User: A tryptophan sits in a helical turn of my target, a cyclophilin-like domain-containing protein from Actinomycetes. How does my nanobody meet that site?

Target: MNIRLTLNGHHVAATLNDSPTARDFAAQLPLTLSLRDFNQAEKIADLPRKLSTSGAPEGADQEVGDLAYYAPWNQLATYYRDAPYAVGLVPLGHMADGGAEQLATADEITIEAAP

Starting nanobody: EVQLVESGGGLVQAGGSLRLFCAASGFTSRIYIAAWLRQAPGKRREWVAMISSGGKTAYADSVKDRFTISRDNAKNTVSLQMNSLKPEDTAIYFCAADDDEGDYYIDDFGHWGQGTQVTVSS

Folding the sequences together gives this model.
Amino acid sequence: MNIRLTLNGHHVAATLNDSPTARDFAAQLPLTLSLRDFNQAEKIADLPRKLSTSGAPEGADQEVGDLAYYAPWNQLATYYRDAPYAVGLVPLGHMADGGAEQLATADEITIEAAP
Amino acid sequence: EVQLVESGGGLVQAGGSLRLFCAASGFTSRIYIAAWLRQAPGKRREWVAMISSGGKTAYADSVKDRFTISRDNAKNTVSLQMNSLKPEDTAIYFCAADDDEGDYYIDDFGHWGQGTQVTVSS
């Protein structure tokens, strides 16, 4: 599924995977969320409701540009650096090139289905 | 020094119940976050349940509505009530905790117990 992010006033294309978790995320769009930095590798945002993790792996590694759901805290996690395996992390999708650079300095994200 | 000790594991028949306990010592206050994780043979460790210092809970979908995490601040314990147990719940169960002062991955919690075995026979 194609989505559009807005970071620092810039539109960034991204894609969601075909998982139950990603579909549940898409059902909440559009969202505007406050971002906070975590571990100097990612920006996190609190989600308004829990997502299904049916069929999700126990955890995941993430790399620059990835979008993920951190189930224990009900957070969107978005990565501007590689990050190691984390239990409870569910892959959602990936941003197009250039998105990670915008993400690193962003304090807000708007997420919507792409036209 | 913070120490976590799990107890209550054992062998139980499918459909049965067990209650796990995690005794925490060495915390200077009741302000901590705790979690249960489990690891089955040949599988990666997975999170099971979490409870914040304020009592907010979260559960993995595989255990939701069957397991209940709770805390007793007077006894400084965290428990996991496990009902309607299935063979796939067989695992070593670990208690983990940290100060509830920020964002954490559960994997990065500073204190871990040694684990207690739960075996569910069919």

Model: The structures and binding effects here are all computed, so treat them as plausible guesses rather than measurements. Numbering runs sequentially along each chain, with no antibody scheme.

That tryptophan is the target's W73, and the binder's I33 in CDR1, M50 in CDR2 and F109 in CDR3 rest against it. CDR3 residues 103 to 107 spread across the target's strands, including F38, E42 and Y70, and its loop at A86 and V87. The binder's framework joins in through R44, E46, W47 and D61. Each step starts from the best design so far, the parent sequence.

User: True or false: D107R would cost the binder some of its binding to the target.

Model: True, binding is predicted to fall. D107 lies against the target's A86 and V87 and hydrogen bonds to the V87 backbone. Arginine trades this for a salt bridge with target E42, while binder I106 leaves target P72 and binder E46 nears the like-charged target E58. The bridge apparently cannot repay that disruption, and the parent sequence stays.

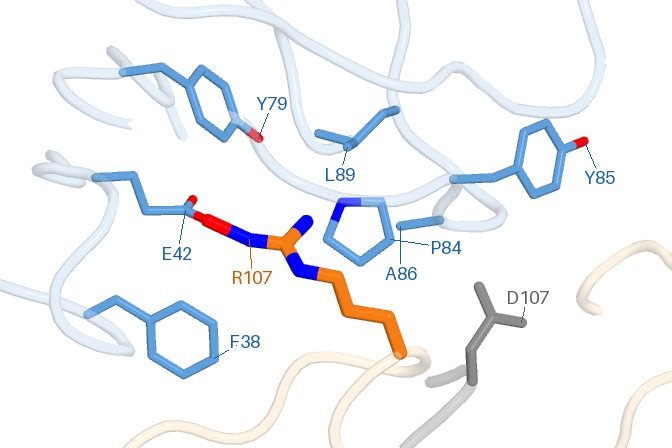
D107R, with the old side chain gray, the new one orange and target residues, including E42 and A86, blue. These views use one predicted model apiece and draw its polar contacts as dashes; a bond that most other predictions lack is treated as absent in the text.

User: Tell me whether Y105G affects how the binder binds the target.

Model: It seems to: predicted binding weakens sharply. Y105 nestles among the target's F38, E42, Y70 and A86, hydrogen bonding to E42 and Y79. Glycine has no side chain to do either job, which may be why this variant cannot be placed reliably.

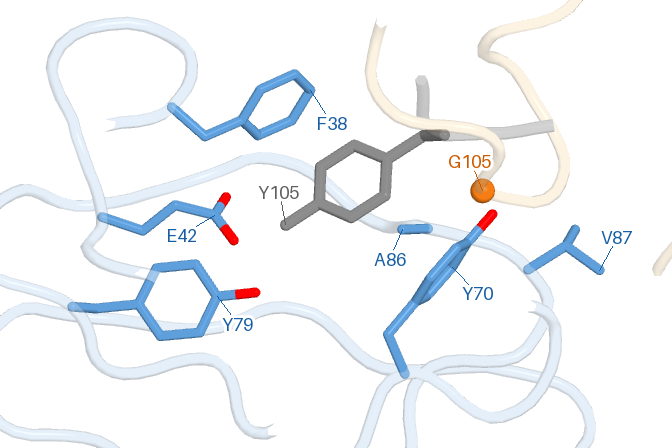
Y105G laid onto the parent's pose, with target F38, E42, Y70 and Y79.

User: I'm thinking about I33V with I106L. Worth it?

Model: Probably not; binding is predicted to fall. I33 touches target W73, while I106 touches target P72 and bonds through its backbone to target Y70. Both mutations keep hydrophobic character but alter shape. The new contacts are uncertain, and neither mutation can be singled out.

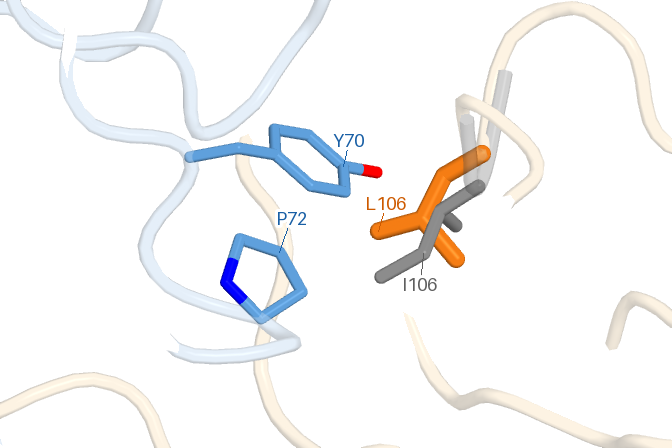
I106L beside target Y70 and P72.

User: Describe the binding consequence of the M50K, D103W, Y104L variant.

Model: Decline, and a large predicted one. M50K puts a charge where methionine meets target W73, and D103W removes the acid that pairs with target R36. Y104 bonds to W73 through its backbone, which leucine could also do. No dependable pose emerges to separate these effects.

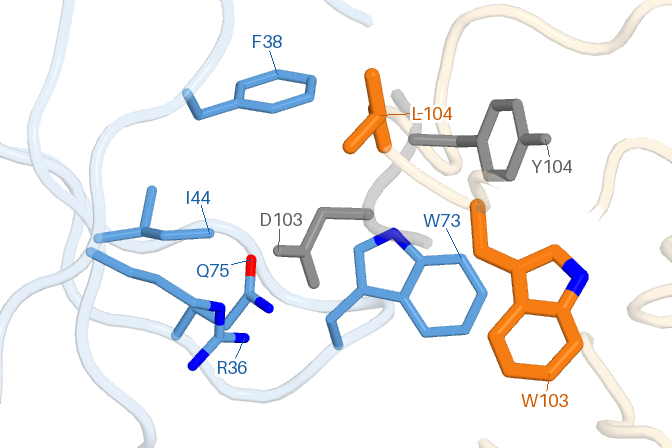
D103W and Y104L on the parent's pose, with target R36, F38 and W73.

User: Does D99E with D103N improve binding to the target?

Model: No, it's predicted to be roughly neutral, so neither is kept. CDR3 position 99 has no steady target contact either way. D103 pairs with the target's R36, touches F38 and I44, and hydrogen bonds to Q75. Asparagine holds none of these, so they seem to matter less than they look.

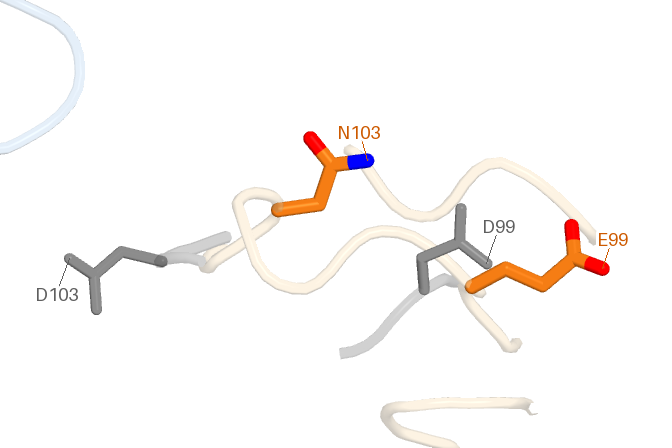
D99E and D103N, with the old binder laid onto the new pose.

User: True or false: D103T with I106N would cost the binder some binding.

Model: True, a large loss is predicted, with no clear docking. D103's contacts appear dispensable, so suspicion falls on putting polar asparagine against the ring of target P72. Threonine at 103 is not tested alone, however, and could contribute.

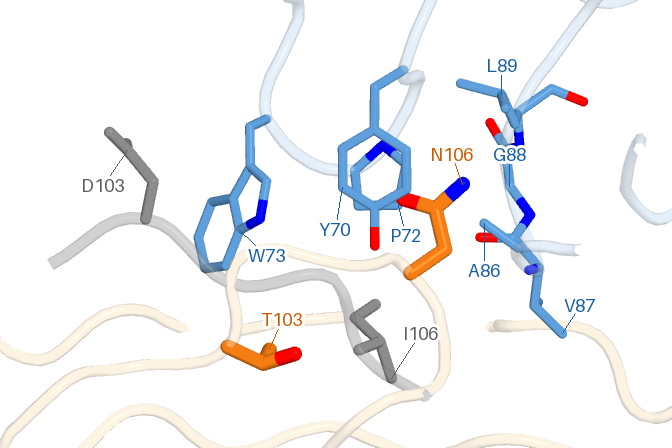
D103T and I106N on the parent's pose, with target Y70, P72 and V87.

User: Tell me whether I33L affects binding.

Model: It seems to: modelled binding weakens greatly, and the binder's placement becomes uncertain. Leucine matches isoleucine in size but branches one carbon farther from the backbone. That suggests shape matters beside target W73, and hydrophobicity alone is insufficient.

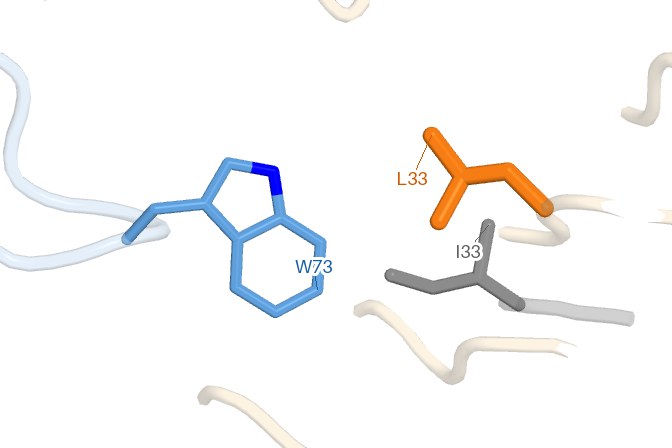
I33L next to target W73.

User: I'm considering A58K with Y104R. Worth it?

Model: Probably not; binding is expected to fall steeply. In the parent sequence, CDR2's small A58 touches target P72, and Y104's backbone bonds to target W73. Two long, positive side chains may fit poorly, especially with target K50 near binder position 58, but the model is too uncertain to say.

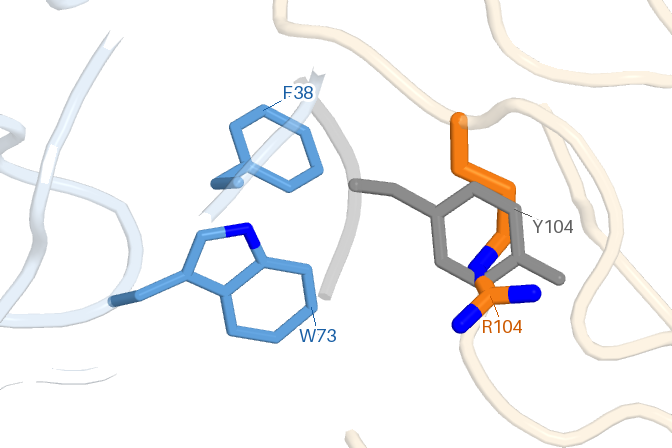
Y104R on the parent's pose, with target F38 and W73.

User: Give me a verdict on the binding consequence of I106W with D107W.

Model: Decline, predicted to be severe. The original pair fits against the target's P72, A86 and V87. Two adjacent tryptophans plausibly overcrowd that space, though their own contacts cannot be trusted.

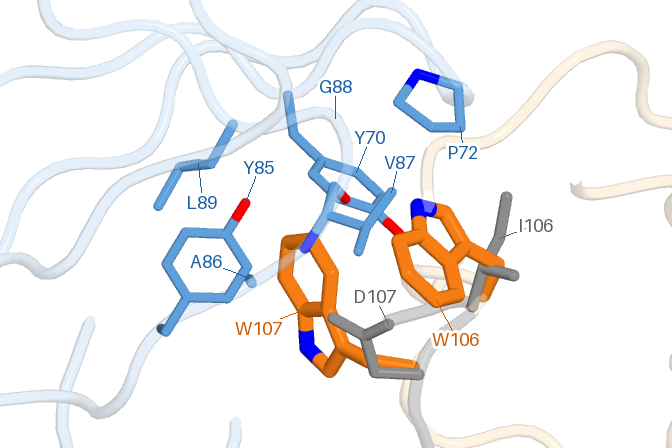
I106W and D107W on the parent's pose, with target P72, A86 and V87.

User: Does combining Y104T, Y105F and D107T improve binding?

Model: No, it makes predicted binding much worse. Phenylalanine lacks the hydroxyl that Y105 offers to target E42 and Y79, and the threonines replace residues bonded to target W73 and V87. With the pose unresolved, any of the three could be responsible.

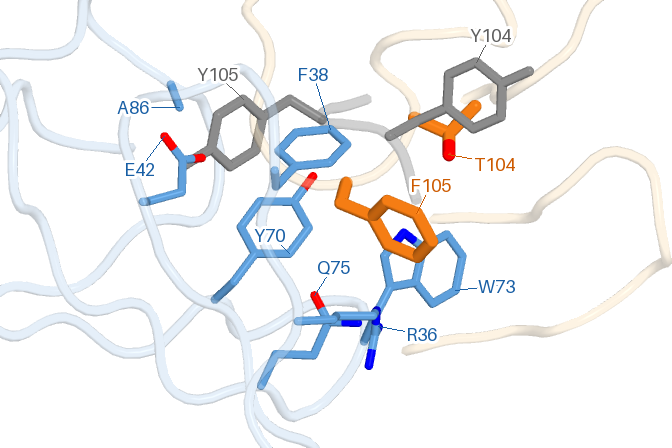
Y104T and Y105F near target F38, E42, Y70 and W73.

User: True or false: I33V, D103A and Y105L together would cost some binding.

Model: True, and the computed loss is large. All three side chains shrink, and leucine at 105 cannot hydrogen bond to target E42. That is one plausible cause, but no reliable structure confirms it.

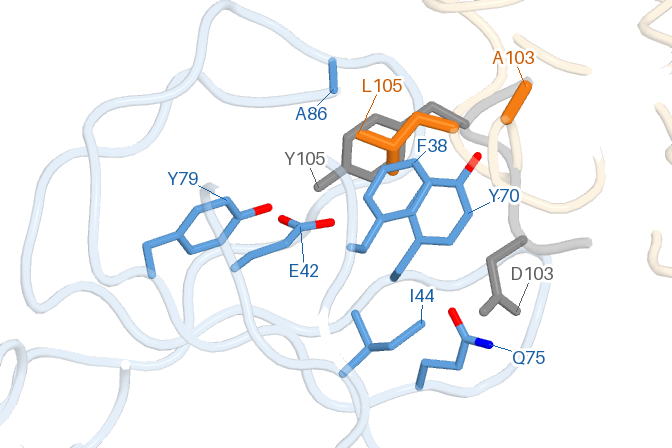
D103A and Y105L among target F38, E42, I44 and Y70.

User: Tell me whether I33T affects binding.

Model: It doesn't appear to in the prediction, so I33 stays. Threonine still touches target W73. Elsewhere, binder L37 reaches target V87 and binder Y104 reaches target Y70 and Q75, without net benefit. Threonine branches at the same carbon as isoleucine, which may explain why it is tolerated and leucine is not. Valine shares that branching but appears only alongside other mutations.

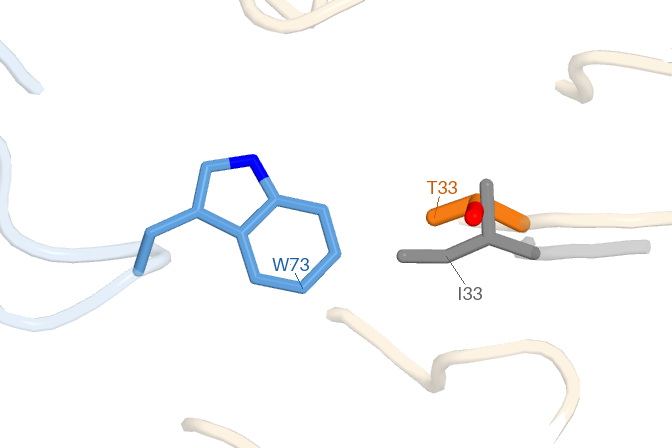
I33T next to target W73.

User: I'm thinking about D103N alone. Worth it?

Model: Not for binding; no change is expected, and D103 stays. The salt bridge to target R36 disappears with this residue's other contacts. Binder Y104 meanwhile settles against target Y70 and Q75 and hydrogen bonds to the latter, perhaps compensating.

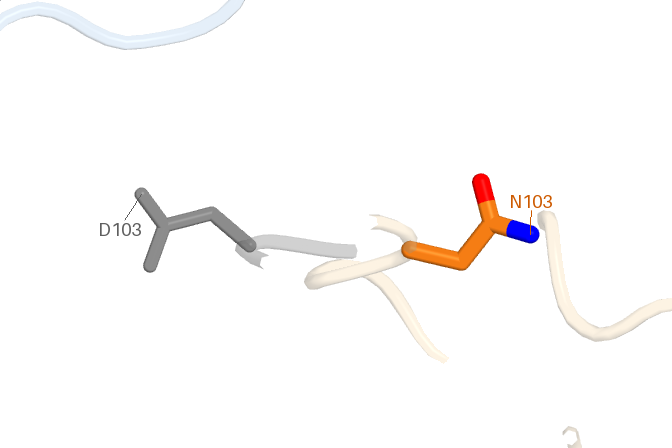
D103N, with the old binder laid onto the new pose.

User: Describe the effect of D103N with D107S.

Model: Decline, as modelled. Since D103N alone is neutral, D107S is the likely cause, at least in this pairing. The new contacts are unclear, but serine may be unable to reproduce aspartate's hold on the target's A86 and V87.

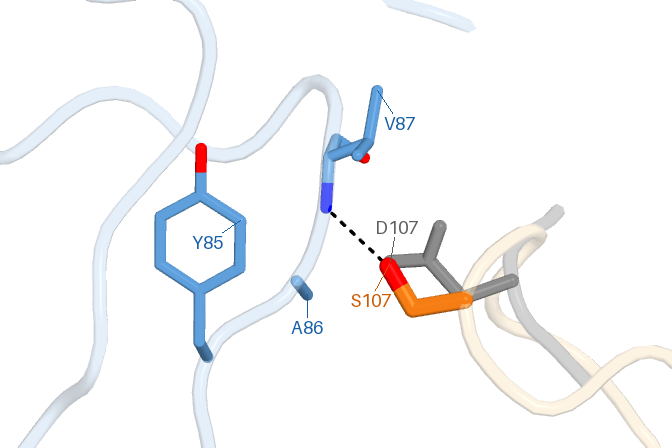
D107S beside target Y85, A86 and V87.

User: Does A58Y with D103Y improve binding?

Model: No, predicted binding is far worse, and the parent sequence is still the starting one. Large rings replace small residues facing target P72 and target R36. Crowding is a reasonable guess, but there is no convincing pose to locate it.

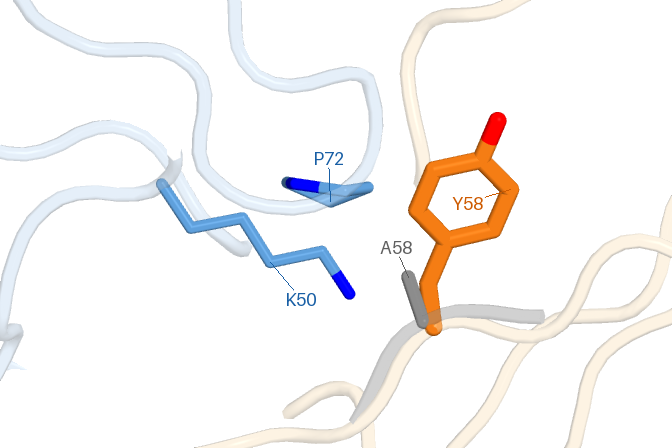
A58Y on the parent's pose, with target K50 and P72.

User: True or false: M50L would cost the binder some binding.

Model: False; it is predicted to gain binding. Methionine at this CDR2 position touches target W73, whereas leucine touches both P72 and W73. Its branched, less flexible side chain probably fits those neighbouring rings more snugly. M50L enters the parent sequence.

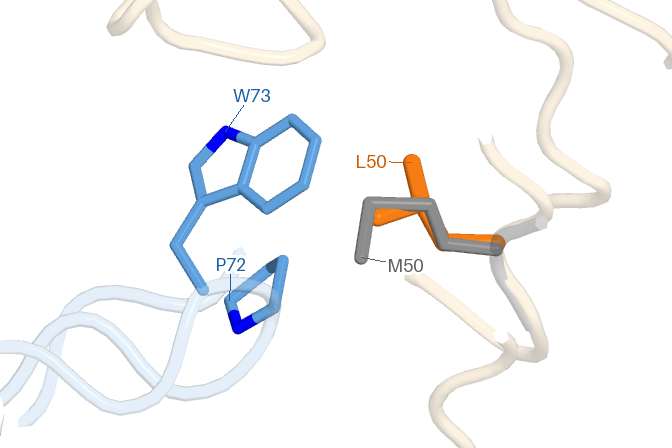
M50L beside target P72 and W73.

User: Tell me whether A58S, Y104L and Y105R together affect binding.

Model: They seem to: predicted binding improves, and all three are carried forward. A58 only grazes target P72, while serine hydrogen bonds to its backbone. L104 gives up tyrosine's contact with target F38 but keeps the backbone bond to W73. R105 loses the target's Y79 and A86, still lies along F38 and Y70, and forms a salt bridge with E42. Arginine's long stem and charged tip plausibly suit aromatic rings beside an acid, though no single mutation can take the credit.

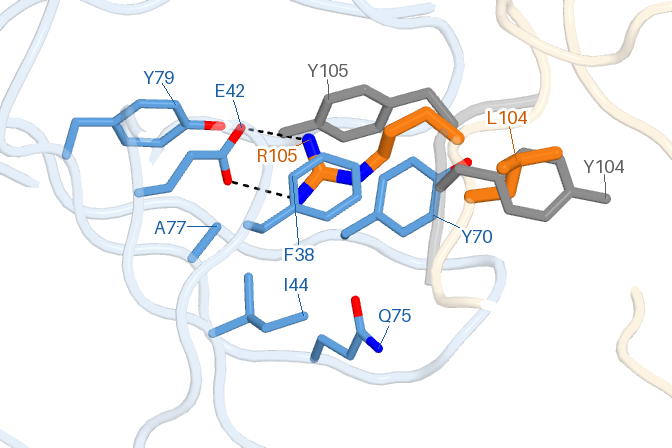
Y104L and Y105R among target F38, E42, Y70 and Y79.

User: I'm considering D103V. Worth it?

Model: Not for binding; the prediction is about the same, so it is not kept. Valine loses aspartate's contacts with target R36, F38 and I44, while binder L104 gains one with F38. Again, a neighbour may make up the difference.

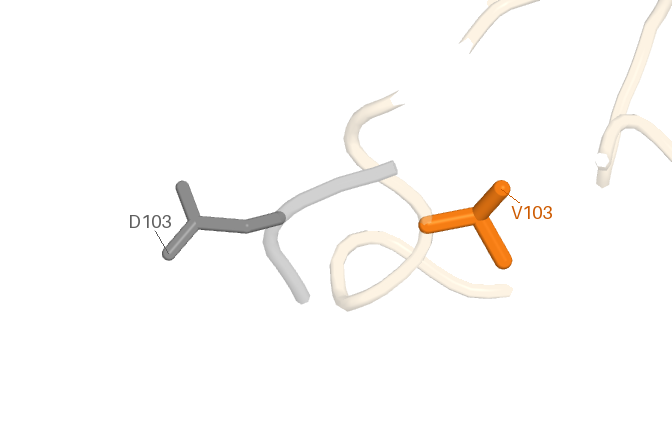
D103V, with the old binder laid onto the new pose.

User: Describe the binding consequence of S58N with Y59R.

Model: Improvement, by prediction, and both are kept. Serine bonds to the backbone of target P72; asparagine's longer amide keeps that bond and adds others to target K50 and the A71 backbone. Binder position 59 only brushes K50 before and after, and binder D103 regains its bond to target Q75. The contacts point toward N58, but it is not tested separately.

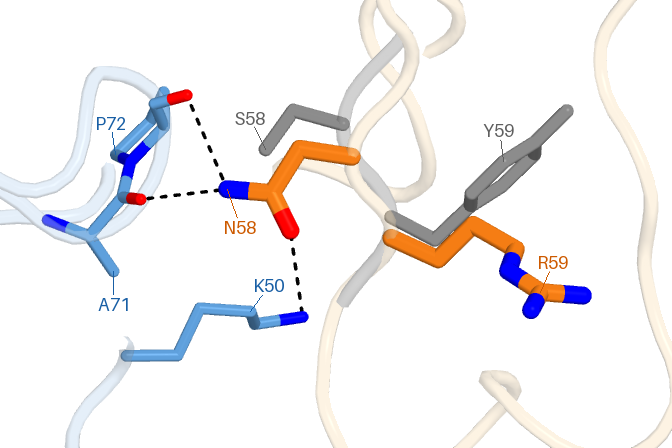
S58N and Y59R near target K50, A71 and P72.

User: Which design comes out best, and what does this target want from a binder?

Model: The best carries M50L, A58N, Y59R, Y104L and Y105R. It is predicted to bind far better than the start, with a confidently modelled interface.

Final nanobody: EVQLVESGGGLVQAGGSLRLFCAASGFTSRIYIAAWLRQAPGKRREWVALISSGGKTNRADSVKDRFTISRDNAKNTVSLQMNSLKPEDTAIYFCAADDDEGDLRIDDFGHWGQGTQVTVSS

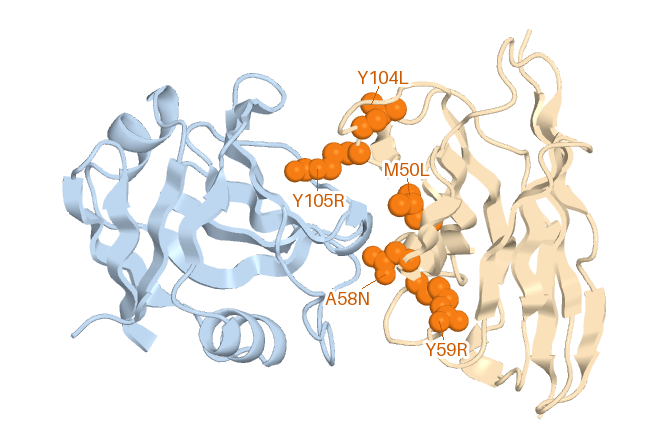
The whole final complex, with the target pale blue, the binder pale orange and side chains that differ from the start as orange spheres.

The predictions favor a close fit around the target's P72 and W73. On the binder, that means leucine at 50, the only gain isolated to one mutation, and isoleucine or threonine at 33. Isoleucine is worth keeping at 106, and a modest polar residue at 58 can bond to the target's backbone, although the evidence for both comes from combinations.

In CDR3, they favor a long side chain at 105 that lies along target F38 and Y70 and offers a polar tip to E42, as tyrosine and arginine do. They also favor aspartate at 107, against the target's V87 loop. Binder position 104 works mainly through its backbone, and 103 accepts asparagine or valine despite losing a salt bridge.

The predictions argue against glycine at binder position 105, leucine at 33 and arginine at 107. More tentatively, they argue against lysine at 50 and bulky replacements at 58, 106 and 107.